# Fitting a nanobody to a bacterial phosphatase

How does one binder satisfy a surface that is partly greasy and partly charged? Our site, on a bacterial protein-tyrosine-phosphatase, sets exposed hydrophobic side chains beside charged residues and backbone groups. Burying the former usually pays, while the latter need partners to replace the water they lose.

The target is: MESLFIMHPFDILNLDNGARLIFTPCPGTKEASLQASLKTLQAAGADAVVTMMPDAELSEFKADSLPAECAALGLAWFQLPVEDDCAPEAPFAAAFANHKADLLARLAAGQTLAIHCRGGSGRTGLMAAILLLEAGYAPTQVKSLVQGLRPKALTLAPHVHYLNTHYSFAG

Our starting nanobody is: EVQLVESGGGLVQAGGSLRLSCAASGSSIINKIMGWYRQAPGKQRVVVASILNPGLIEYSNSVKGRFTISRDNAKNTVYLQMNSLKPEDTAVYYCWLRYNYDRDYWGQGTQVTVSS

A model of the two together, with the target as the first chain:
Amino acid sequence: MESLFIMHPFDILNLDNGARLIFTPCPGTKEASLQASLKTLQAAGADAVVTMMPDAELSEFKADSLPAECAALGLAWFQLPVEDDCAPEAPFAAAFANHKADLLARLAAGQTLAIHCRGGSGRTGLMAAILLLEAGYAPTQVKSLVQGLRPKALTLAPHVHYLNTHYSFAG
Amino acid sequence: EVQLVESGGGLVQAGGSLRLSCAASGSSIINKIMGWYRQAPGKQRVVVASILNPGLIEYSNSVKGRFTISRDNAKNTVYLQMNSLKPEDTAVYYCWLRYNYDRDYWGQGTQVTVSS
Repeated sequence: MESLFIMHPFDILNLDNGARLIFTPCPGTKEASLQASLKTLQAAGADAVVTMMPDAELSEFKADSLPAECAALGLAWFQLPVEDDCAPEAPFAAAFANHKADLLARLAAGQTLAIHCRGGSGRTGLMAAILLLEAGYAPTQVKSLVQGLRPKALTLAPHVHYLNTHYSFAG
Repeated sequence: EVQLVESGGGLVQAGGSLRLSCAASGSSIINKIMGWYRQAPGKQRVVVASILNPGLIEYSNSVKGRFTISRDNAKNTVYLQMNSLKPEDTAVYYCWLRYNYDRDYWGQGTQVTVSS
């Protein structure tokens, strides 16, 4: 049987300064291998990969090699772990404190960040929203941009609560 | 609503050539993964070729060197140039677009029949 050789899916959010956010499911969890998935994201223009999955979840979906595979392709790798269906908690806060300045500098420089969780919608949209809010985008604009690509993003109660608390997202 | 419309199929003698076209509407194809699948009688639909951009193109082993996928972003159209056709290439060819990471769009298909 000929292999189903289908490129890893993604969607691109274009920002005003030419920077981009790529929304994508976990590399290697669709039809393409992890390596082929990362090559697709690189061909789409990614400079860095931002992983929202904790280590245990990466192991569950056989994506433990993500940091090494990113390094092999010259892609920067960042992990900002959020448990599925949960608000960001202490592990996210610690990771974001360490990586926020770099991520925002990359966006200001016009780079492309590929953001993924398991499915590429809920936690991915949450991370995109956080980065846009940190970059100074208005909450209504952020909601429109993110939900334009992922209509169900920014609707989960724990995520909405987090955004309202930390960024006054609803006002 | 994304719509894909294939054209260019038909009957051709072995060794001949055909060019399939797939016109997309309802979405720009820029930065979208697109491709072609085919389904032979009594068989499963299988990938033939896919393209993101000229730097990332994939072919099934059975068509490498004979088929060429290309895209014209200005016309919002993807092409499949099929050369050195063989009877085993006889199938319904479907245009395909990977939209949201978990949603694909398909055309209605165009029949290609290669007679010996």

All the structures and changes in binding here come from computation, not experiment. Residues are numbered sequentially along each chain, without an antibody scheme. We compare each design with the best so far, which we call the parent.

## CDR2 and the target helix

We begin with N53W in the binder, which ranks far worse. In the parent, N53 hydrogen-bonds to the backbone of target A43. Tryptophan is much larger and probably cannot reproduce that bond, though the model offers no reliable structure to check.

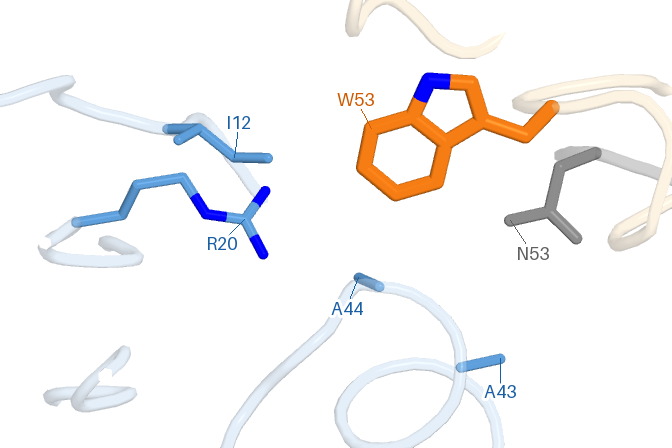
N53W near target I12, R20, A43 and A44, with the old side chain gray, the new one orange and target residues blue. Throughout, dashed lines are the polar contacts of just the one model drawn; a bond that most other predictions lack is treated as absent in the text.

With I51M, L52F and L56S together, predicted affinity decreases sharply. The parent's I51 only grazes target M7, but L52 lies against target F10, A43 and A44, and L56 against M7, T40 and A43. Enlarging one leucine and making the other small and polar may spoil that fit, but the new arrangement is uncertain.

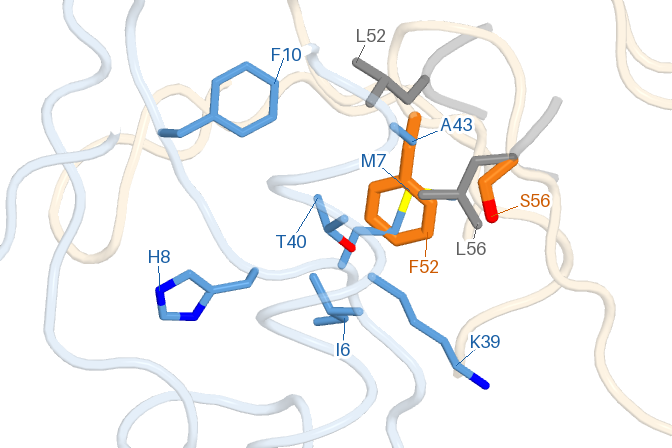
L52F and L56S laid onto the parent's pose, near target M7, F10, T40 and A43.

The design carrying I33V, L52R and N100G is much less likely to bind, by the model, which cannot place it reliably. Valine shortens a side chain resting on target M7 and F10, arginine brings charge to a nonpolar patch, and glycine may loosen CDR3. Any of these could be responsible.

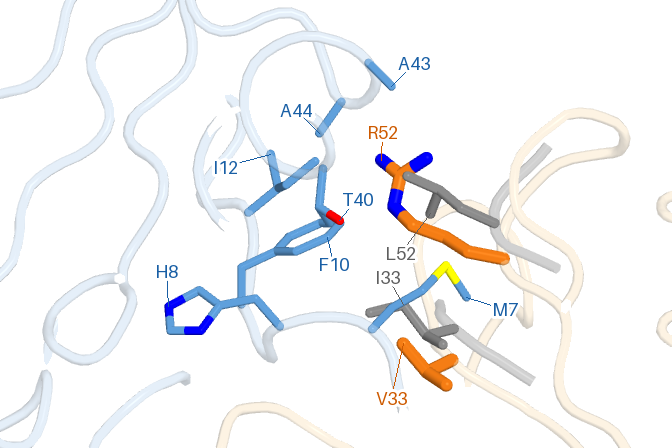
L52R and I33V beside target M7, F10, I12, A43 and A44.

## CDR3 and the glycine-rich loop

Y101R, on its own, ranks far better. The tyrosine lay against target P25, G119, G120, S121 and R150. Arginine keeps P25 and R150, hydrogen-bonds to the G119 backbone, and bonds through its own backbone to target D11. These bonds seem to outweigh both the nearby positive charge of R150 and the loss of binder K32's salt bridge to D11. This becomes the parent.

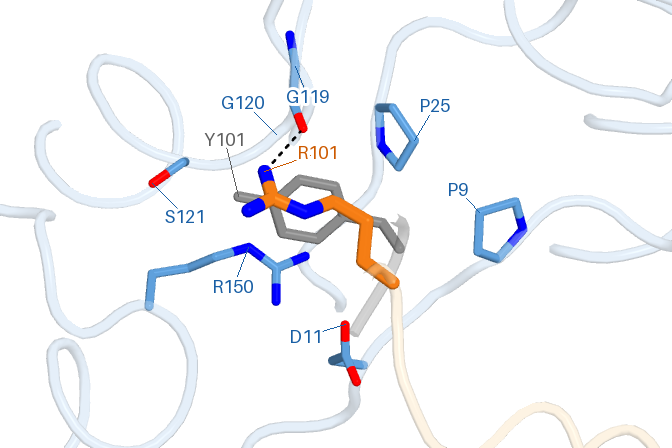
Y101R among target D11, P25, G119, G120, S121 and R150.

Combining S50F, I57V and R101N is predicted to destabilize the complex greatly, and no dependable pose emerges. Asparagine is probably too short to reach target G119 as arginine does. Binder S50 and I57 only skim target M7, however, and a bulky ring at 50 could also disturb that spot.

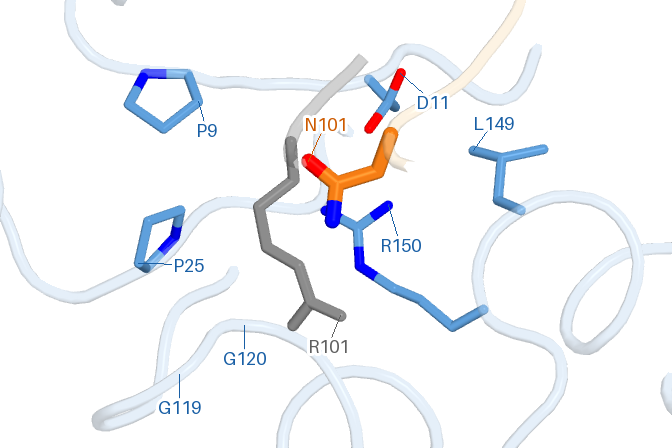
R101N with target D11, P25, G119 and R150.

## Along the target's N-terminal segment

Now take S50Y, L56I and E58R, a design far inferior by the score. Y50 settles against target F5 and M7, R58 keeps the contact with F5, and I56 meets F10, A43 and A44. The binder shifts: its N31 gains hydrogen bonds to target N14 and R20, while its L52 leaves A43 and its R98 loses P9 and the M7 backbone. This mixed exchange does not clearly explain the drop.

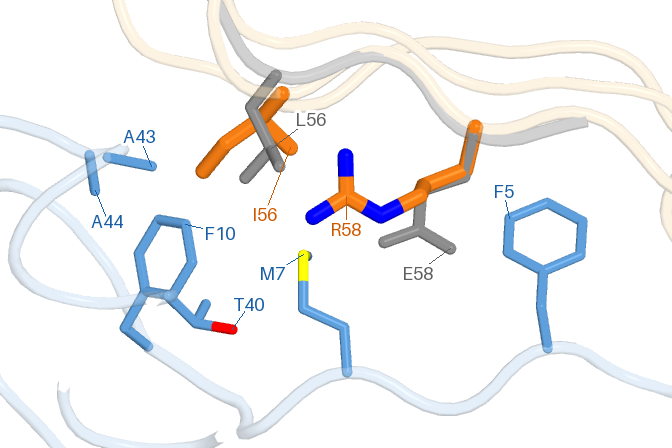
L56I and E58R near target F5, M7, F10 and A43, with the parent laid onto the new pose.

R98K, Y99V and N100T together rank far worse, leaving the binding geometry unresolved. The parent's R98 bonds to the backbone of target M7, touches P9 and forms a salt bridge with E31, whereas Y99 and N100 merely brush target D11. Lysine may fail to sustain that network, though its effect is not isolated.

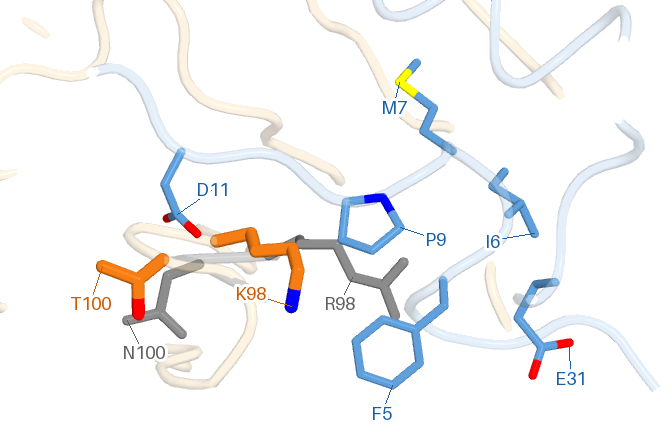
R98K and N100T near target M7, P9, D11 and E31.

With I33L, G55A and N100T, predicted affinity increases. L33 retreats from target F10 and only grazes M7, A55 lightly touches A43, and T100 rests on L149, plausibly helped by its methyl group. The binder moves, and its N31 gains hydrogen bonds to target N14 and R20. Meanwhile binder L52 loses target A43, L56 loses T40, and R98 loses its bond to M7. The gain may belong to the new seating as a whole. We carry all three mutations forward.

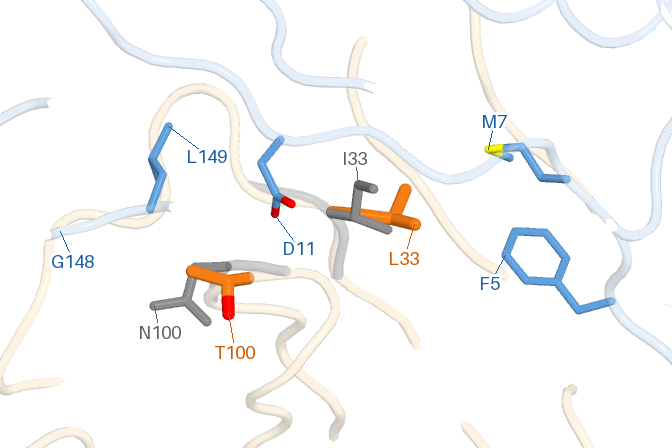
I33L and N100T near target M7, D11 and L149, with the earlier parent laid onto the new pose.

## The L149 edge and the F10 patch

T100L alone makes binding much less likely, by the model. Leucine might seem a natural partner for target L149, which threonine touches, yet no trustworthy pose results. Perhaps this spot has room only for a small side chain.

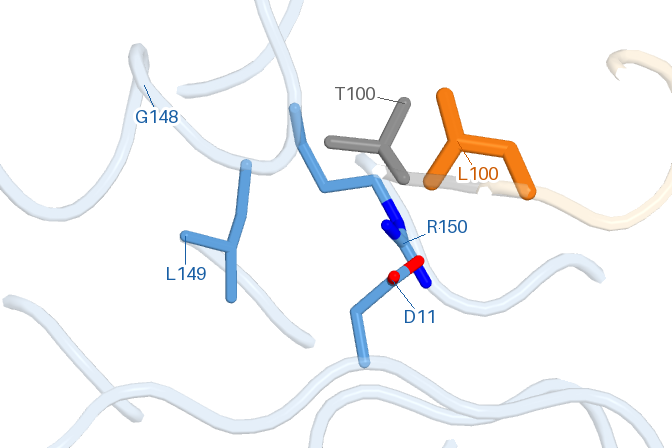
T100L beside target D11, G148, L149 and R150.

Next come L33M, L56V and R101H, and predicted affinity falls steeply. Without a reliable structure, we reason from the parent, where L33 makes little contact but L56 spans target M7, F10, A43 and A44. Valine would cover less of that patch, and histidine lacks arginine's reach toward target G119.

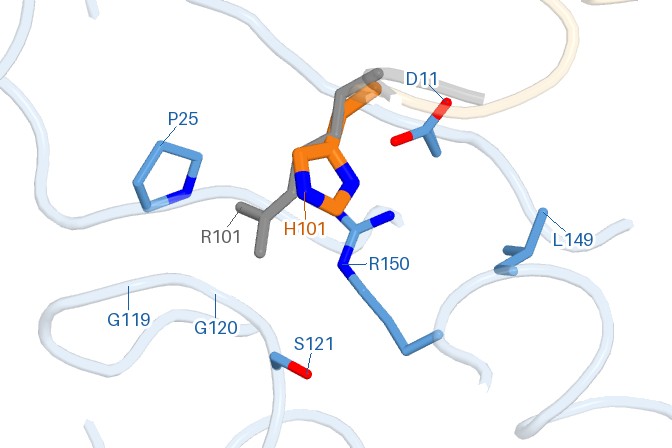
R101H laid onto the parent's pose, near target D11, G119 and R150.

L52V, Y99W and R101M give a design that ranks far worse and cannot be placed with confidence. Methionine is long, but cannot donate a side-chain hydrogen bond to target G119. Valine may also weaken L52's contacts with target F10, I12 and A44, while tryptophan adds bulk near D11 and G148.

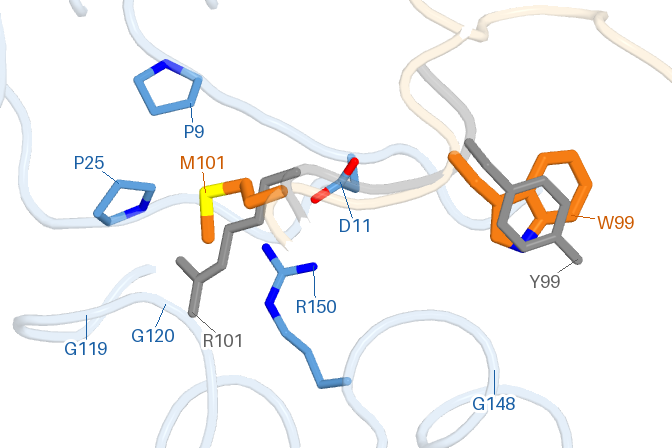
R101M and Y99W near target D11, G119, G148 and R150.

The combination L52F, A55S and T100N is predicted to destabilize the complex strongly. F52 retains target F10, I12 and A44, S55 still skims A43, and N100 keeps L149 while adding a hydrogen bond to the G148 backbone. Binder Y37 and W96 replace E58 against target F5, and L56 regains target T40. These contacts do not account for the loss.

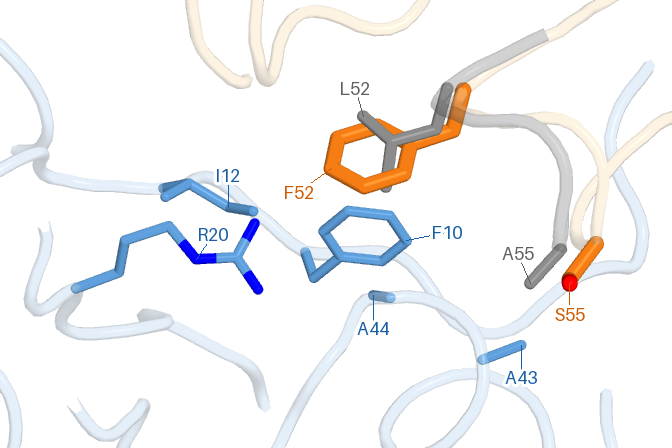
L52F and A55S beside target F10, I12, A43 and A44.

## Around the target strand and its neighbors

By itself, Y99V is inferior by the score. Tyrosine lightly touches target D11 and G148, and valine keeps only D11. Losing that glancing contact might matter, but the evidence is thin.

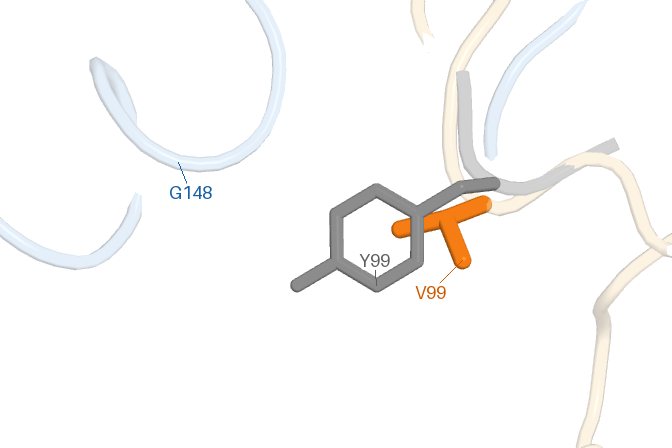
Y99V beside target G148.

With N53D, E58P and W96N, the design ranks far worse, and its pose is undetermined. Aspartate cannot donate the hydrogen bond that N53 probably gives to the backbone of target A43. Proline may distort the strand where E58 meets target F5 and M7. W96 has no lasting contact, but could support the nanobody's own fold.

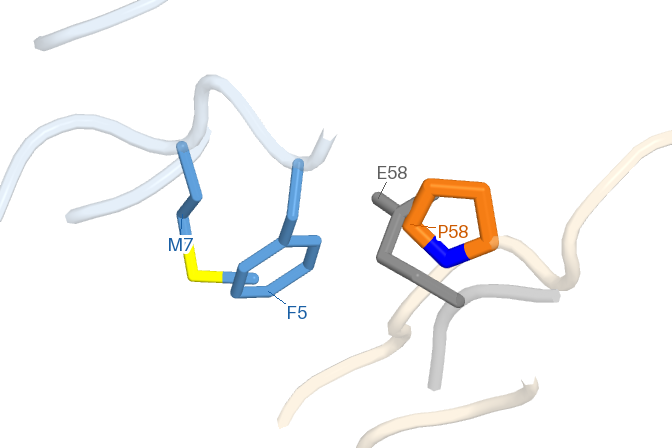
E58P laid onto the parent's pose, near target F5 and M7.

R98K, Y99V and D104H are together predicted to stabilize the complex, giving a new parent. R98 has no stable partner by now, whereas K98 hydrogen-bonds to the backbone of target F10. V99 skims D11, position 104 makes no lasting contact before or after, and binder V47 gains target L4. Since Y99V alone was unfavorable, the benefit presumably involves the other mutations. Recall that R98K and Y99V fared badly alongside N100T, when R98 still had a network to lose.

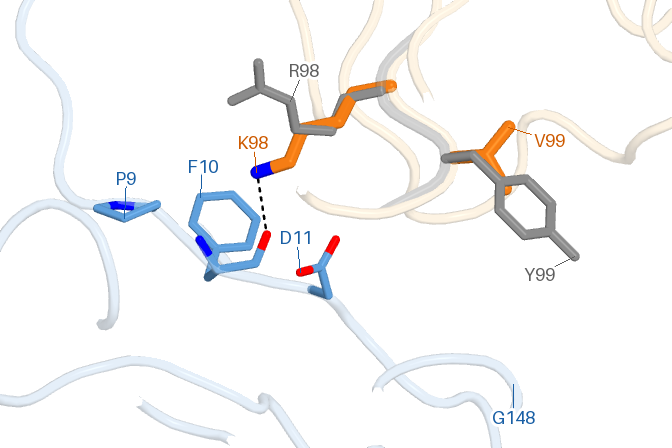
R98K and Y99V near target P9, F10, D11 and G148.

For N31R, predicted affinity decreases greatly, and the model settles on no clear pose. The parent's N31 rests on target I12 and N14 and hydrogen-bonds to N14 and R20. Arginine is probably too long for this arrangement and would bring positive charge toward R20.

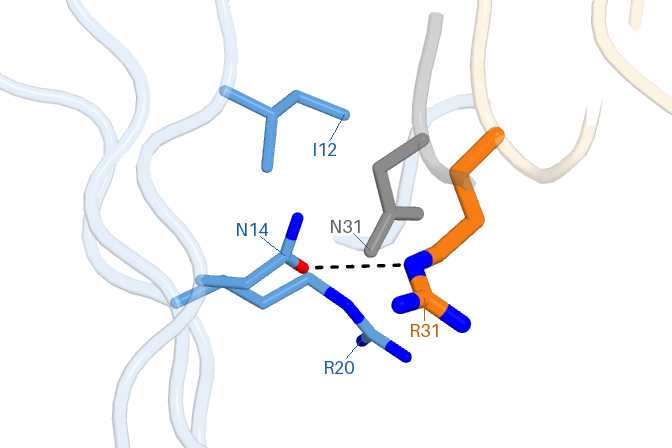
N31R beside target I12, N14 and R20.

## The whole interface

The best design carries I33L, G55A, R98K, Y99V, N100T, Y101R and D104H. It ranks far better than the start, and its interface is confidently predicted.

Its sequence is: EVQLVESGGGLVQAGGSLRLSCAASGSSIINKLMGWYRQAPGKQRVVVASILNPALIEYSNSVKGRFTISRDNAKNTVYLQMNSLKPEDTAVYYCWLKVTRDRHYWGQGTQVTVSS

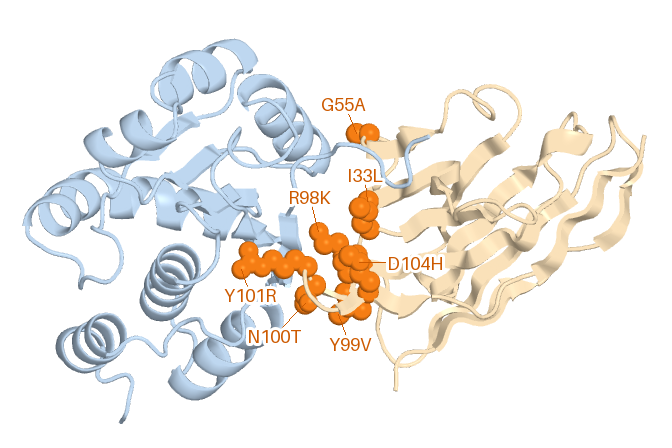
The final complex, with the target pale blue, the binder pale orange and mutated side chains as orange spheres.

So what does this target want? The predictions favor hydrophobic cover in the middle: binder L52 and L56 over target F10 and the helix alanines, with framework V47 against target L4 and F5. Around that, they favor well-placed hydrogen bonds: binder N31 to target N14 and R20, and binder N53, K98, R101 and R103 to the backbones of target A43, F10, G119 and G148, respectively.

Single mutations give the clearest support to arginine at binder position 101, asparagine at 31 and 53, and threonine over leucine at 100. The predictions disfavor added bulk at 31, 53 and 100. They also disfavor replacing L52, L56 or R101, although that evidence comes only from combined mutations.